# Side chain replacements in a minibinder against MobC

The target is the mobilisation protein MobC from an unclassified Sphingomonas.

Target sequence: MPGQRGSETRQRQVMYTIRWSPEEAQRLEEIAAASGCGKADVLRRLIAYDHSRIIPTRELTQQIAAIGNNLNQIARSINQLRARADDRAASSGTLSQLQKAEGDFRHAYDEIVAIRTQMENWR

Starting binder sequence: SVPEEMIEFVDEWIREHREAQDALRALEDGVGSDDMLDAIDNVLAAPRAARRARRRFLRFLRRL

Predicted complex (target, then binder):
């Protein structure tokens, strides 16, 4: 249909500029040559096909750093327990502190296991 | 590879964290016993090992 070609829009409208080391540029050239397609097509195929292999290390680092923020108080609670244990007495407050610490550890454990499970997506 | 190294770090962290949980359970079971001070010393050490494993993992990730 001749009249419809003048109304087509550009399929790719977003541009990014990327600086490359000489080694990175050489590797991209080699991949493009081996693939029989242009460098831009190599990059588009990697995004479309294999982007799940880019490990989100910034997000992962933030998740890991956040785990155990509430565990920092456990050393203080255990030190308080040690001082009271020297009196050869256990109290209901002592058991409650230990039960809370165990709960916090269990919650943190679940978070660590969730990260471990997520890593299977990157193998 | 990077994924396998990451798994090694997190598996060590899981192991150390589980040991800390085990130490806490043992301390709870021994509340009021004559061996309570020894159990407390074990519990104080185990969270440090777990925190060290987490720190090693964070250090690895930051070098990537």
């Amino acid at each position: 249909m001749p009249g419809q070609r003048g109304s087509e829009t550009r399929q790719r409208q977003v541009m990014y500029t990327i600086r490359w080391s000489p080694e990175e540029a050489q590797r991209l050239e080699e991949i493009a040559a081996a693939s029989g397609c242009g460098k831009a097509d190599v990059l588009r195929r990697l995004i479309a096909y294999d982007h799940s292999r880019i490990i989100p290390t910034r997000e992962l680092t933030q998740q890991i750093a956040a785990i155990g923020n509430n565990l920092n108080q456990i050393a203080r609670s255990i030190n308080q327990l040690r001082a009271r244990a020297d009196d050869r007495a256990a109290s209901s407050g002592t058991l409650s502190q230990l039960q809370k610490a165990e709960g916090d550890f269990r919650h943190a454990y679940d978070e660590i296991v969730a990260i471990r499970t997520q890593m299977e997506n990157w193998r | 590879s990077v994924p396998e190294e990451m798994i090694e770090f997190v598996d060590e962290w899981i192991r150390e964290h589980r040991e800390a949980q085990d130490a806490l359970r043992a301390l709870e079971d021994g509340v009021g016993s004559d061996d309570m001070l020894d159990a407390i010393d074990n519990v104080l050490a185990a969270p440090r090992a777990a925190r060290r494993a987490r720190r090693r993992f964070l250090r690895f990730l930051r070098r990537l």

All structures and binding changes described here are computed predictions, not measurements.

## The helical face around target F105 and I78

Step 1 makes the replacements R18Q and Q21R in helix 1 of the binder. In the starting design, which is the initial baseline, R18 hydrogen bonds to target Y109, and Q21 lies against target F105, R106 and Y109. The pair is predicted to impair binding and is dropped. Q18 touches Y109 without the hydrogen bond, while R21 gains a salt bridge to target E102 but sits near the positive R106. The lost bond and the repulsion may together outweigh the new bridge.

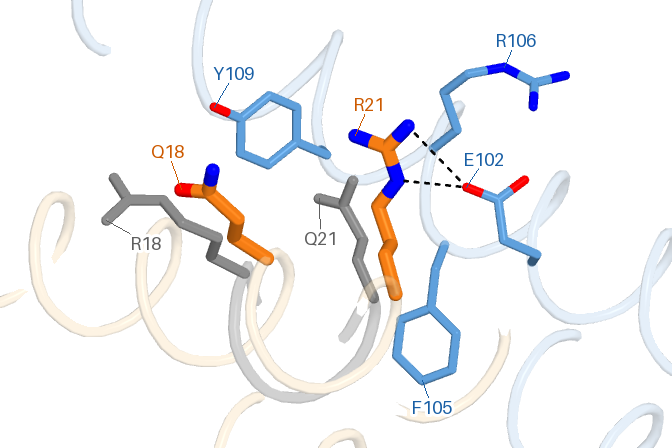
Q21R and R18Q with target E102, F105, R106 and Y109, showing old side chains in gray, new ones in orange and target residues in blue. Here and below, any dashes link polar atoms that lie close in one sampled model; the text counts only contacts that most of the models share.

Step 2 combines V10A and E28K in helix 1. V10 rests on target R116 and M119, and E28 meets target L98, Q99 and the similarly charged E102. Predicted affinity is about the same, so the baseline stands. A10 keeps both neighbors, and K28 turns the repulsion into a salt bridge. Either the bridge adds little, as is common near solvent, or the smaller alanine offsets it.

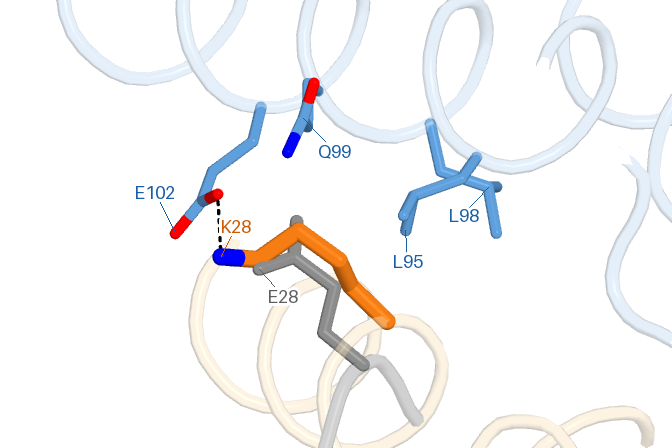
E28K beside target L95, L98, Q99 and E102.

Step 3 pairs R25Q in helix 1 with M36E in helix 2. R25 lies near the positive target R106, and M36 contacts target A85. The change is expected to hurt and is set aside. Q25 only grazes target E102, and E36 hardly reaches target A85 and T94. Weaker nonpolar contact may cost more than relieving the repulsion returns, though the two effects cannot be separated.

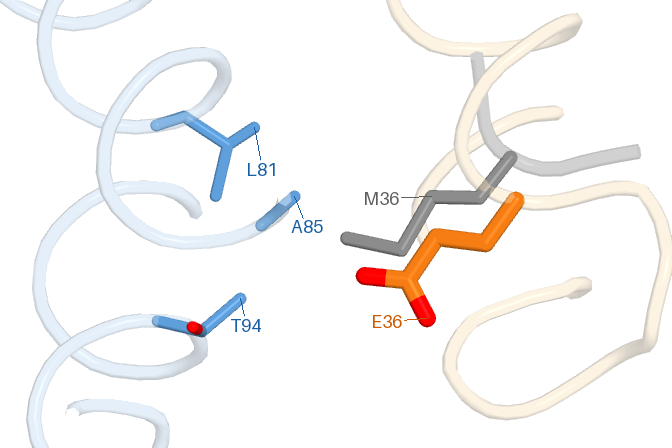
M36E near target L81, A85 and T94.

In step 4, L37Y and L44I alter helix 2 leucines that touch target A85 and I78, respectively. Predicted binding is essentially unchanged, and neither is kept. Y37 merely brushes target A85 and D86, while I44 holds I78 and adds target N79. Isoleucine preserves leucine's size and nonpolar character, which probably explains why it is tolerated.

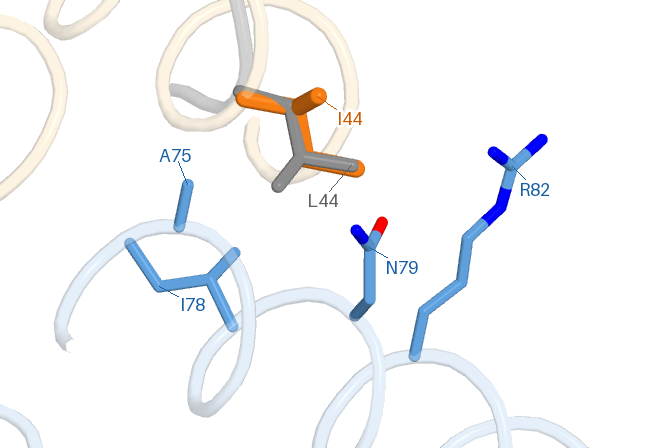
L44I among target A75, I78, N79 and R82.

Step 5 introduces H17M and L37K. H17, in helix 1, hydrogen bonds to the backbone of target F105 and nestles against F105, Y109 and I112, while L37 touches target A85. Predicted affinity is much lower, and the baseline is retained. M17 contacts target L71 and F105 but loses the bond and the other neighbors, and binder Q21 also leaves Y109. K37 scarcely meets target R82. Methionine cannot reproduce histidine's polar anchor, a plausible cause, although the lysine may contribute.

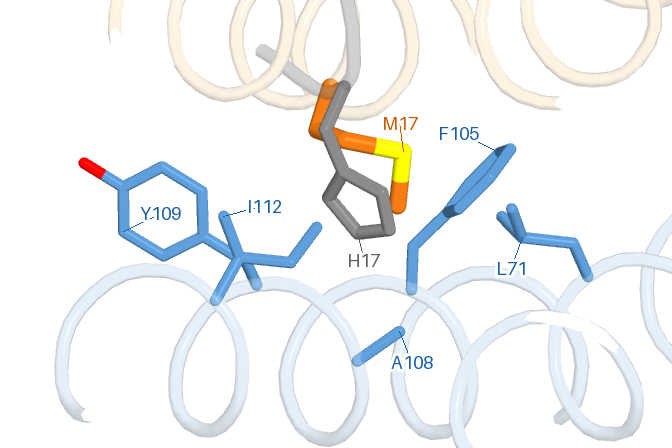
H17M with target L71, F105, A108, Y109 and I112.

## The patches around target I64 and E102

Step 6 makes P3D and R54K. P3, at the start of helix 1, sits against target I55 and W122, and R54, in helix 2, hydrogen bonds to the backbone of target I64 and A65. The pair is predicted to impair binding severely and is discarded. The variant cannot be placed reliably on the target, so its contacts are unknown. Lysine keeps the charge but lacks arginine's broad guanidinium group, and aspartate brings charge to a nonpolar patch; either could matter.

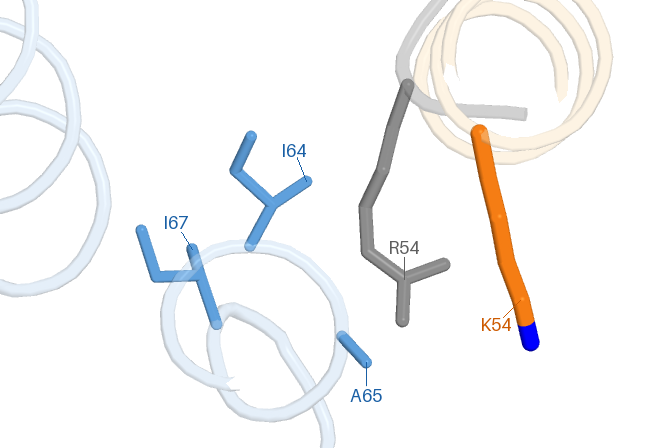
R54K, laid onto the baseline's pose, with target I64, A65 and I67.

Step 7 tries H17I and R54Y, replacing the histidine bonded to the backbone of target F105 and the arginine bonded to that of target I64 and A65. This is expected to hurt greatly, and both original residues stay. No dependable binding geometry emerges. Isoleucine has no hydrogen bonding side chain, and tyrosine differs from arginine in shape and charge, so both sites may be disrupted.

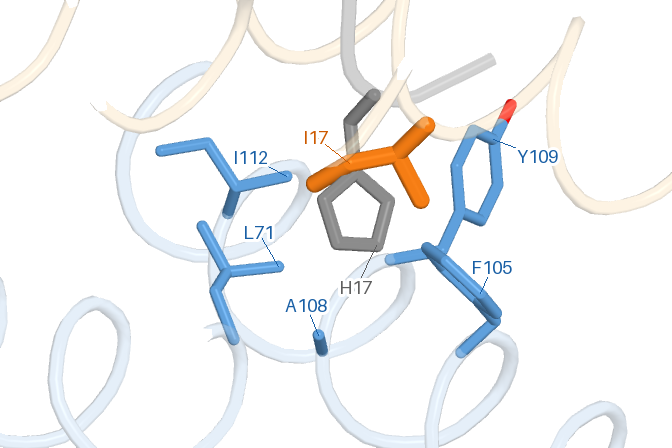
H17I among target L71, F105, A108, Y109 and I112.

Step 8 places Q21I and R25Y one helical turn apart. Q21 contacts target F105, R106 and Y109, and R25 sits close to the same R106. Predicted affinity is far lower, so the pair is dropped. The modelled complex is too uncertain for contacts to explain the loss, but removing a nearby like charge evidently does not guarantee a gain.

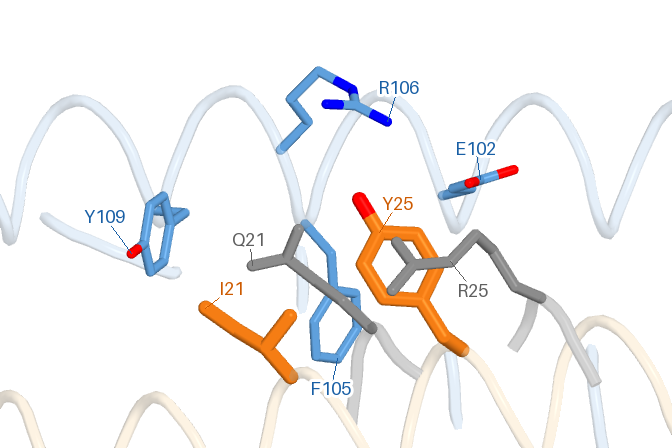
Q21I and R25Y, overlaid on the baseline's pose, with target E102, F105, R106 and Y109.

Step 9 combines E28Y and R54L. E28 lies against target L98, Q99 and E102, while R54 bonds to the target backbone at I64 and A65. The combination is predicted to impair binding sharply and is not kept. Y28 hydrogen bonds to Q99 but leaves L98 and E102. L54 touches target I64 and G68 without hydrogen bonds, and binder P3 loses target I55. Every variant lacking R54 has fared badly, which suggests that arginine matters here, though each carries a second replacement.

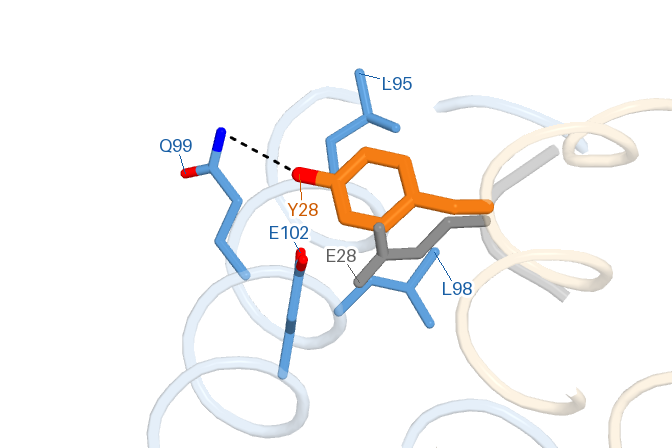
E28Y beside target L95, L98, Q99 and E102.

## The binder's loops and the face around target I112

Step 10 makes V31L in the loop between the helices and L64A at the binder's C terminus. V31 lightly touches target A90 and L98, and L64 rests on target T57. Predicted affinity is much lower, leaving the baseline in place. The variant has no trustworthy position on the target, and the modest original contacts do not explain so large an effect.

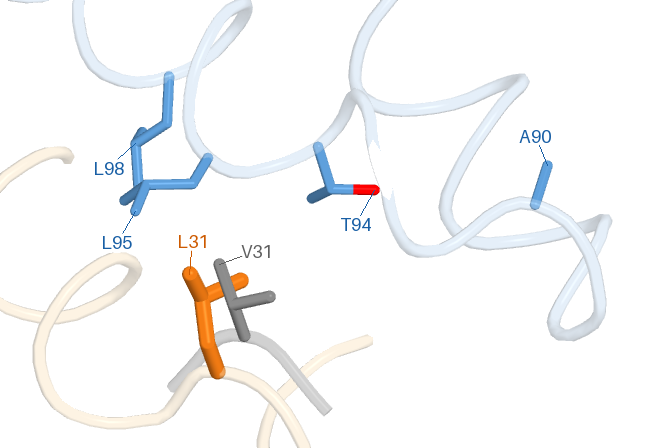
V31L near target A90, T94, L95 and L98.

Step 11 brings W13V and A20K into helix 1. W13 spans target I64, I67 and I112, and A20 sits against target F105. These replacements are expected to hurt badly and are discarded. With no reliable complex to inspect, the reason is an inference: valine may leave a hollow among the isoleucines, and lysine may crowd a site that suits a methyl group.

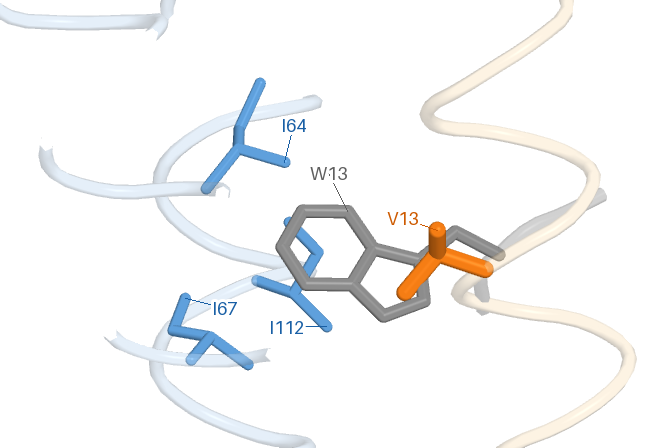
W13V with target I64, I67 and I112.

Step 12 joins I7S in helix 1 with G32A in the connecting loop. I7 contacts target R116, M119 and R123, whereas G32 just reaches target A90. The pair is predicted to impair binding greatly, and the baseline holds. The new contacts are uncertain. Serine offers less nonpolar surface, and alanine could restrict a turn that needs glycine's flexibility.

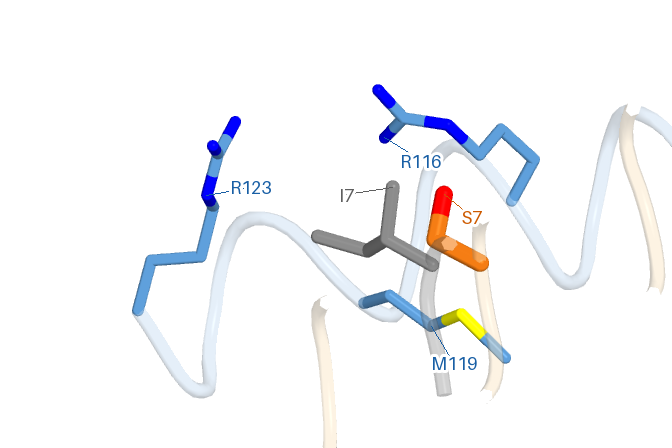
I7S, superimposed on the baseline's pose, with target R116, M119 and R123.

Step 13 tests V10A with L37F. V10 touches target R116 and M119, and L37 touches target A85. Predicted affinity is far lower, so neither is carried forward. The variant finds no convincing placement. Because V10A is tolerated in step 2, suspicion falls on L37F or the combination, yet the similar L37Y is tolerated in step 4. The contacts leave this result unexplained.

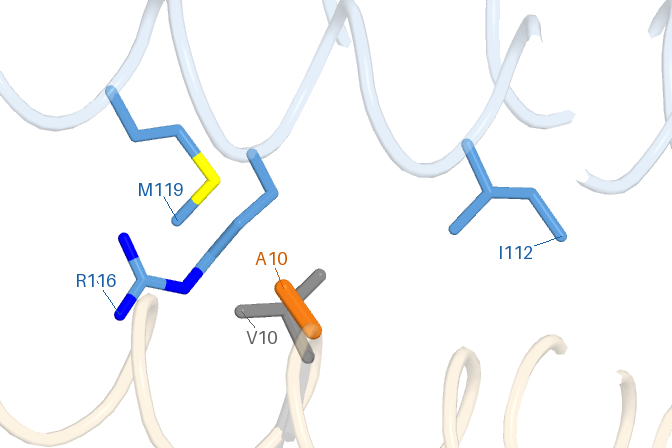
V10A beside target I112, R116 and M119.

## The surfaces around target L71, E102 and M119

Step 14 makes E28M and R51D. E28 lies on target L98 and Q99 with its charge near target E102, and R51, in helix 2, only skims target N72. The pair is predicted to improve binding and becomes the new baseline. M28 keeps the same neighbors without the repulsion. D51 hydrogen bonds to target N69 and contacts target L71, while binder R54 gives up its bond to the backbone of target I64. A flexible, uncharged side chain at 28 and a short hydrogen bond acceptor at 51 could each help, but neither is tested alone.

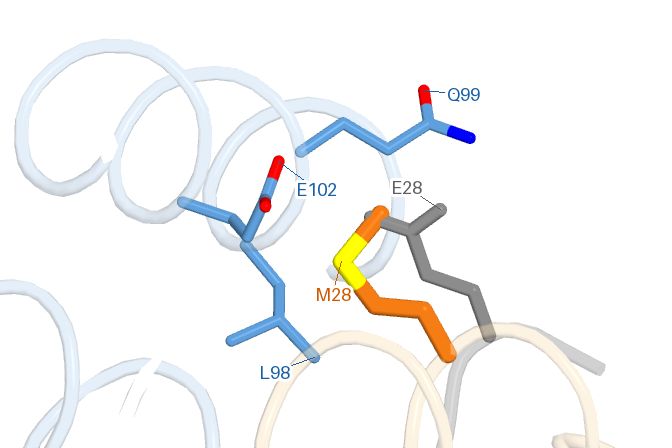
E28M against target L98, Q99 and E102.

Step 15 adds P3Q and P47M. In this baseline P3 makes only faint contact with target I55 and W122, and P47, within helix 2, touches target L71 and F105. Predicted affinity is higher, and both replacements join the baseline. Q3 hydrogen bonds to the backbone of target M119. M47 retains proline's neighbors and extends to target I74 and A75. Nearby, binder H17 gains target L71, and binder L24 trades target I74 for A101. Methionine may fill this nonpolar site better and steady the helix, since proline lacks a backbone hydrogen bond donor, but Q3 may share the credit.

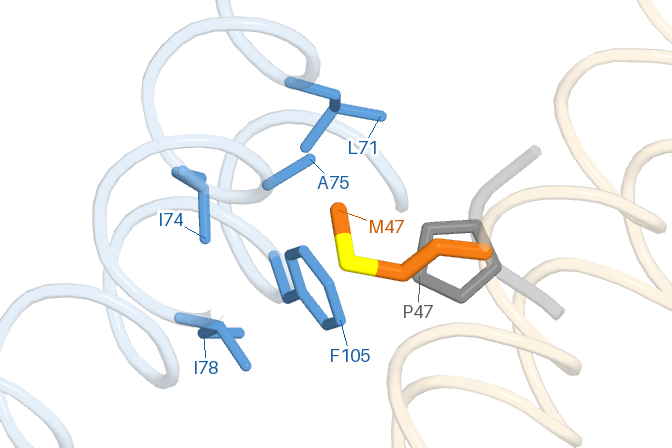
P47M among target L71, I74, A75, I78 and F105.

Step 16 tries R25H and M36G. R25 now forms a salt bridge with target E102, and M36 is in marginal contact with target T94. The change is expected neither to help nor to hurt, and is not adopted. H25 touches and hydrogen bonds to E102, perhaps compensating for the bridge. G36 has no lasting target contact, suggesting that methionine contributes little here in this baseline.

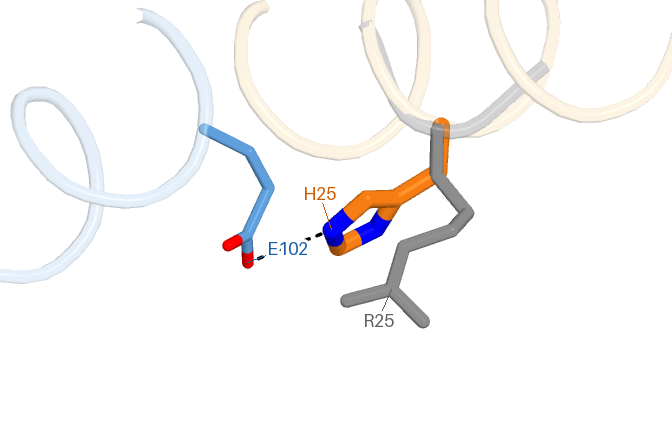
R25H next to target E102.

Step 17 combines V10A and Q21M. V10 still rests on target R116 and M119, and Q21 lies against target F105 and Y109. Predicted affinity stays about level, so the baseline is unchanged. A10 loses M119, while M21 keeps both aromatic neighbors and adds target R106. Methionine is unbranched near the backbone and uncharged, like glutamine, which may make it a closer substitute than the isoleucine or arginine tried earlier.

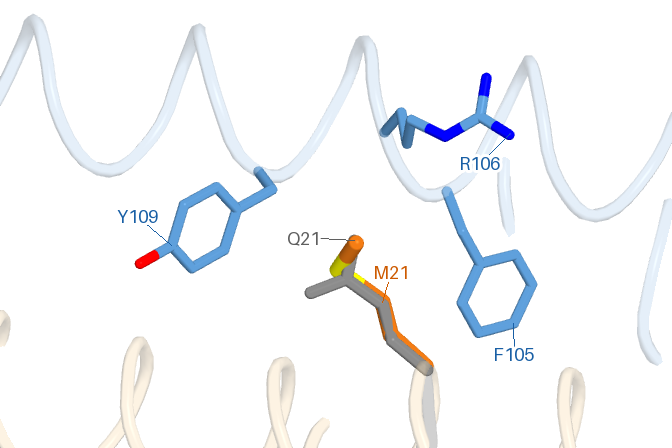
Q21M with target F105, R106 and Y109.

Step 18 makes V10I and F57Q. V10 contacts target R116 and M119, and F57, in helix 2, contacts target I64 and M119. Binding is predicted to remain much the same, and the pair is not kept. I10 adds target I112 and I115, and binder Q3 gains a hydrogen bond to the backbone of target E120, but Q57 hardly touches the phenylalanine's former neighbors. Gains along helix 1 may balance the loss of the aromatic ring.

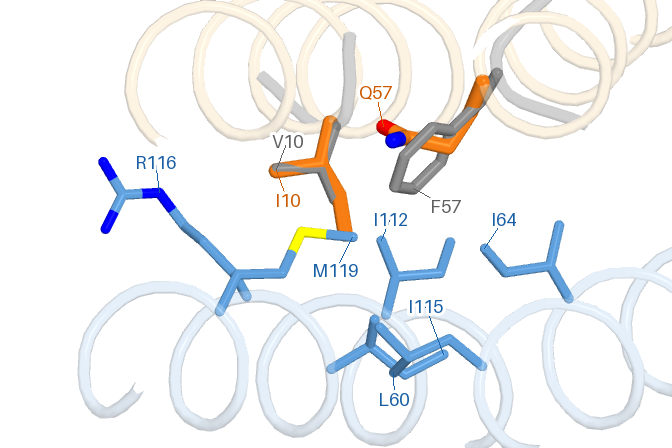
V10I and F57Q with target L60, I64, I112, I115, R116 and M119.

## The whole interface

The best design is the baseline reached in step 15. It carries P3Q, E28M, P47M and R51D, and its predicted affinity is higher than the starting design's, with a confidently modelled interface.

Final binder sequence: SVQEEMIEFVDEWIREHREAQDALRALMDGVGSDDMLDAIDNVLAAMRAADRARRRFLRFLRRL

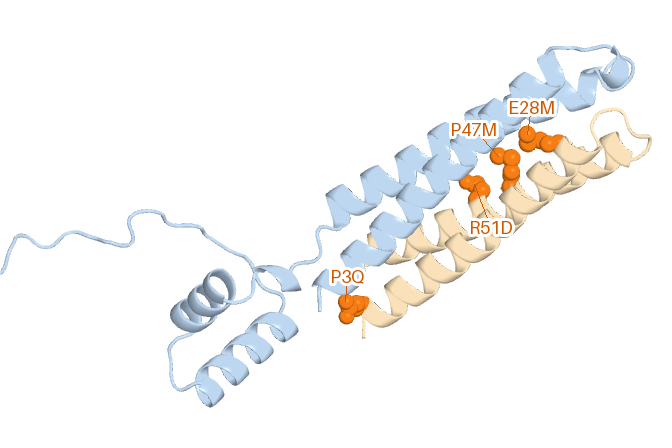
The final complex, with the target in pale blue, the binder in pale orange and side chains that differ from the start as orange spheres.

The predictions favor a long nonpolar face across both binder helices. Binder M6, I7, V10, W13 and I14 cover the region around target I112 and M119, while binder A20, L24 and M47 surround target F105. Binder I40, V43 and L44 meet the stretch from target I78 to R82, and binder F57, L58 and L61 meet that from target L60 to I64. Within this face, the preferred pattern is a large aromatic at 13, a small residue at 20 and methionine at 47, with another methionine at 28 beside target L98 and E102.

Among polar binder residues, the predictions favor keeping H17, bonded to the backbone of target F105, and R54, although in the final complex it lies against target I64 and G68 without its original hydrogen bonds. They also favor glutamine at 3 and aspartate at 51, both able to hydrogen bond. Binder D11, R25 and D41 complement the charges of target R116, E102 and R82, respectively.

Binder positions 10, 21, 25, 36, 44 and 57 accept some alternatives, depending on the accompanying replacement. The changes to avoid are those seen alongside large predicted losses, notably replacing H17 or R54, shrinking I7 or W13, placing lysine at 20, placing lysine or phenylalanine at 37, and altering the binder's connecting loop or C terminus. Because every step changes two residues, these preferences are firmer for the pairs than for any single replacement.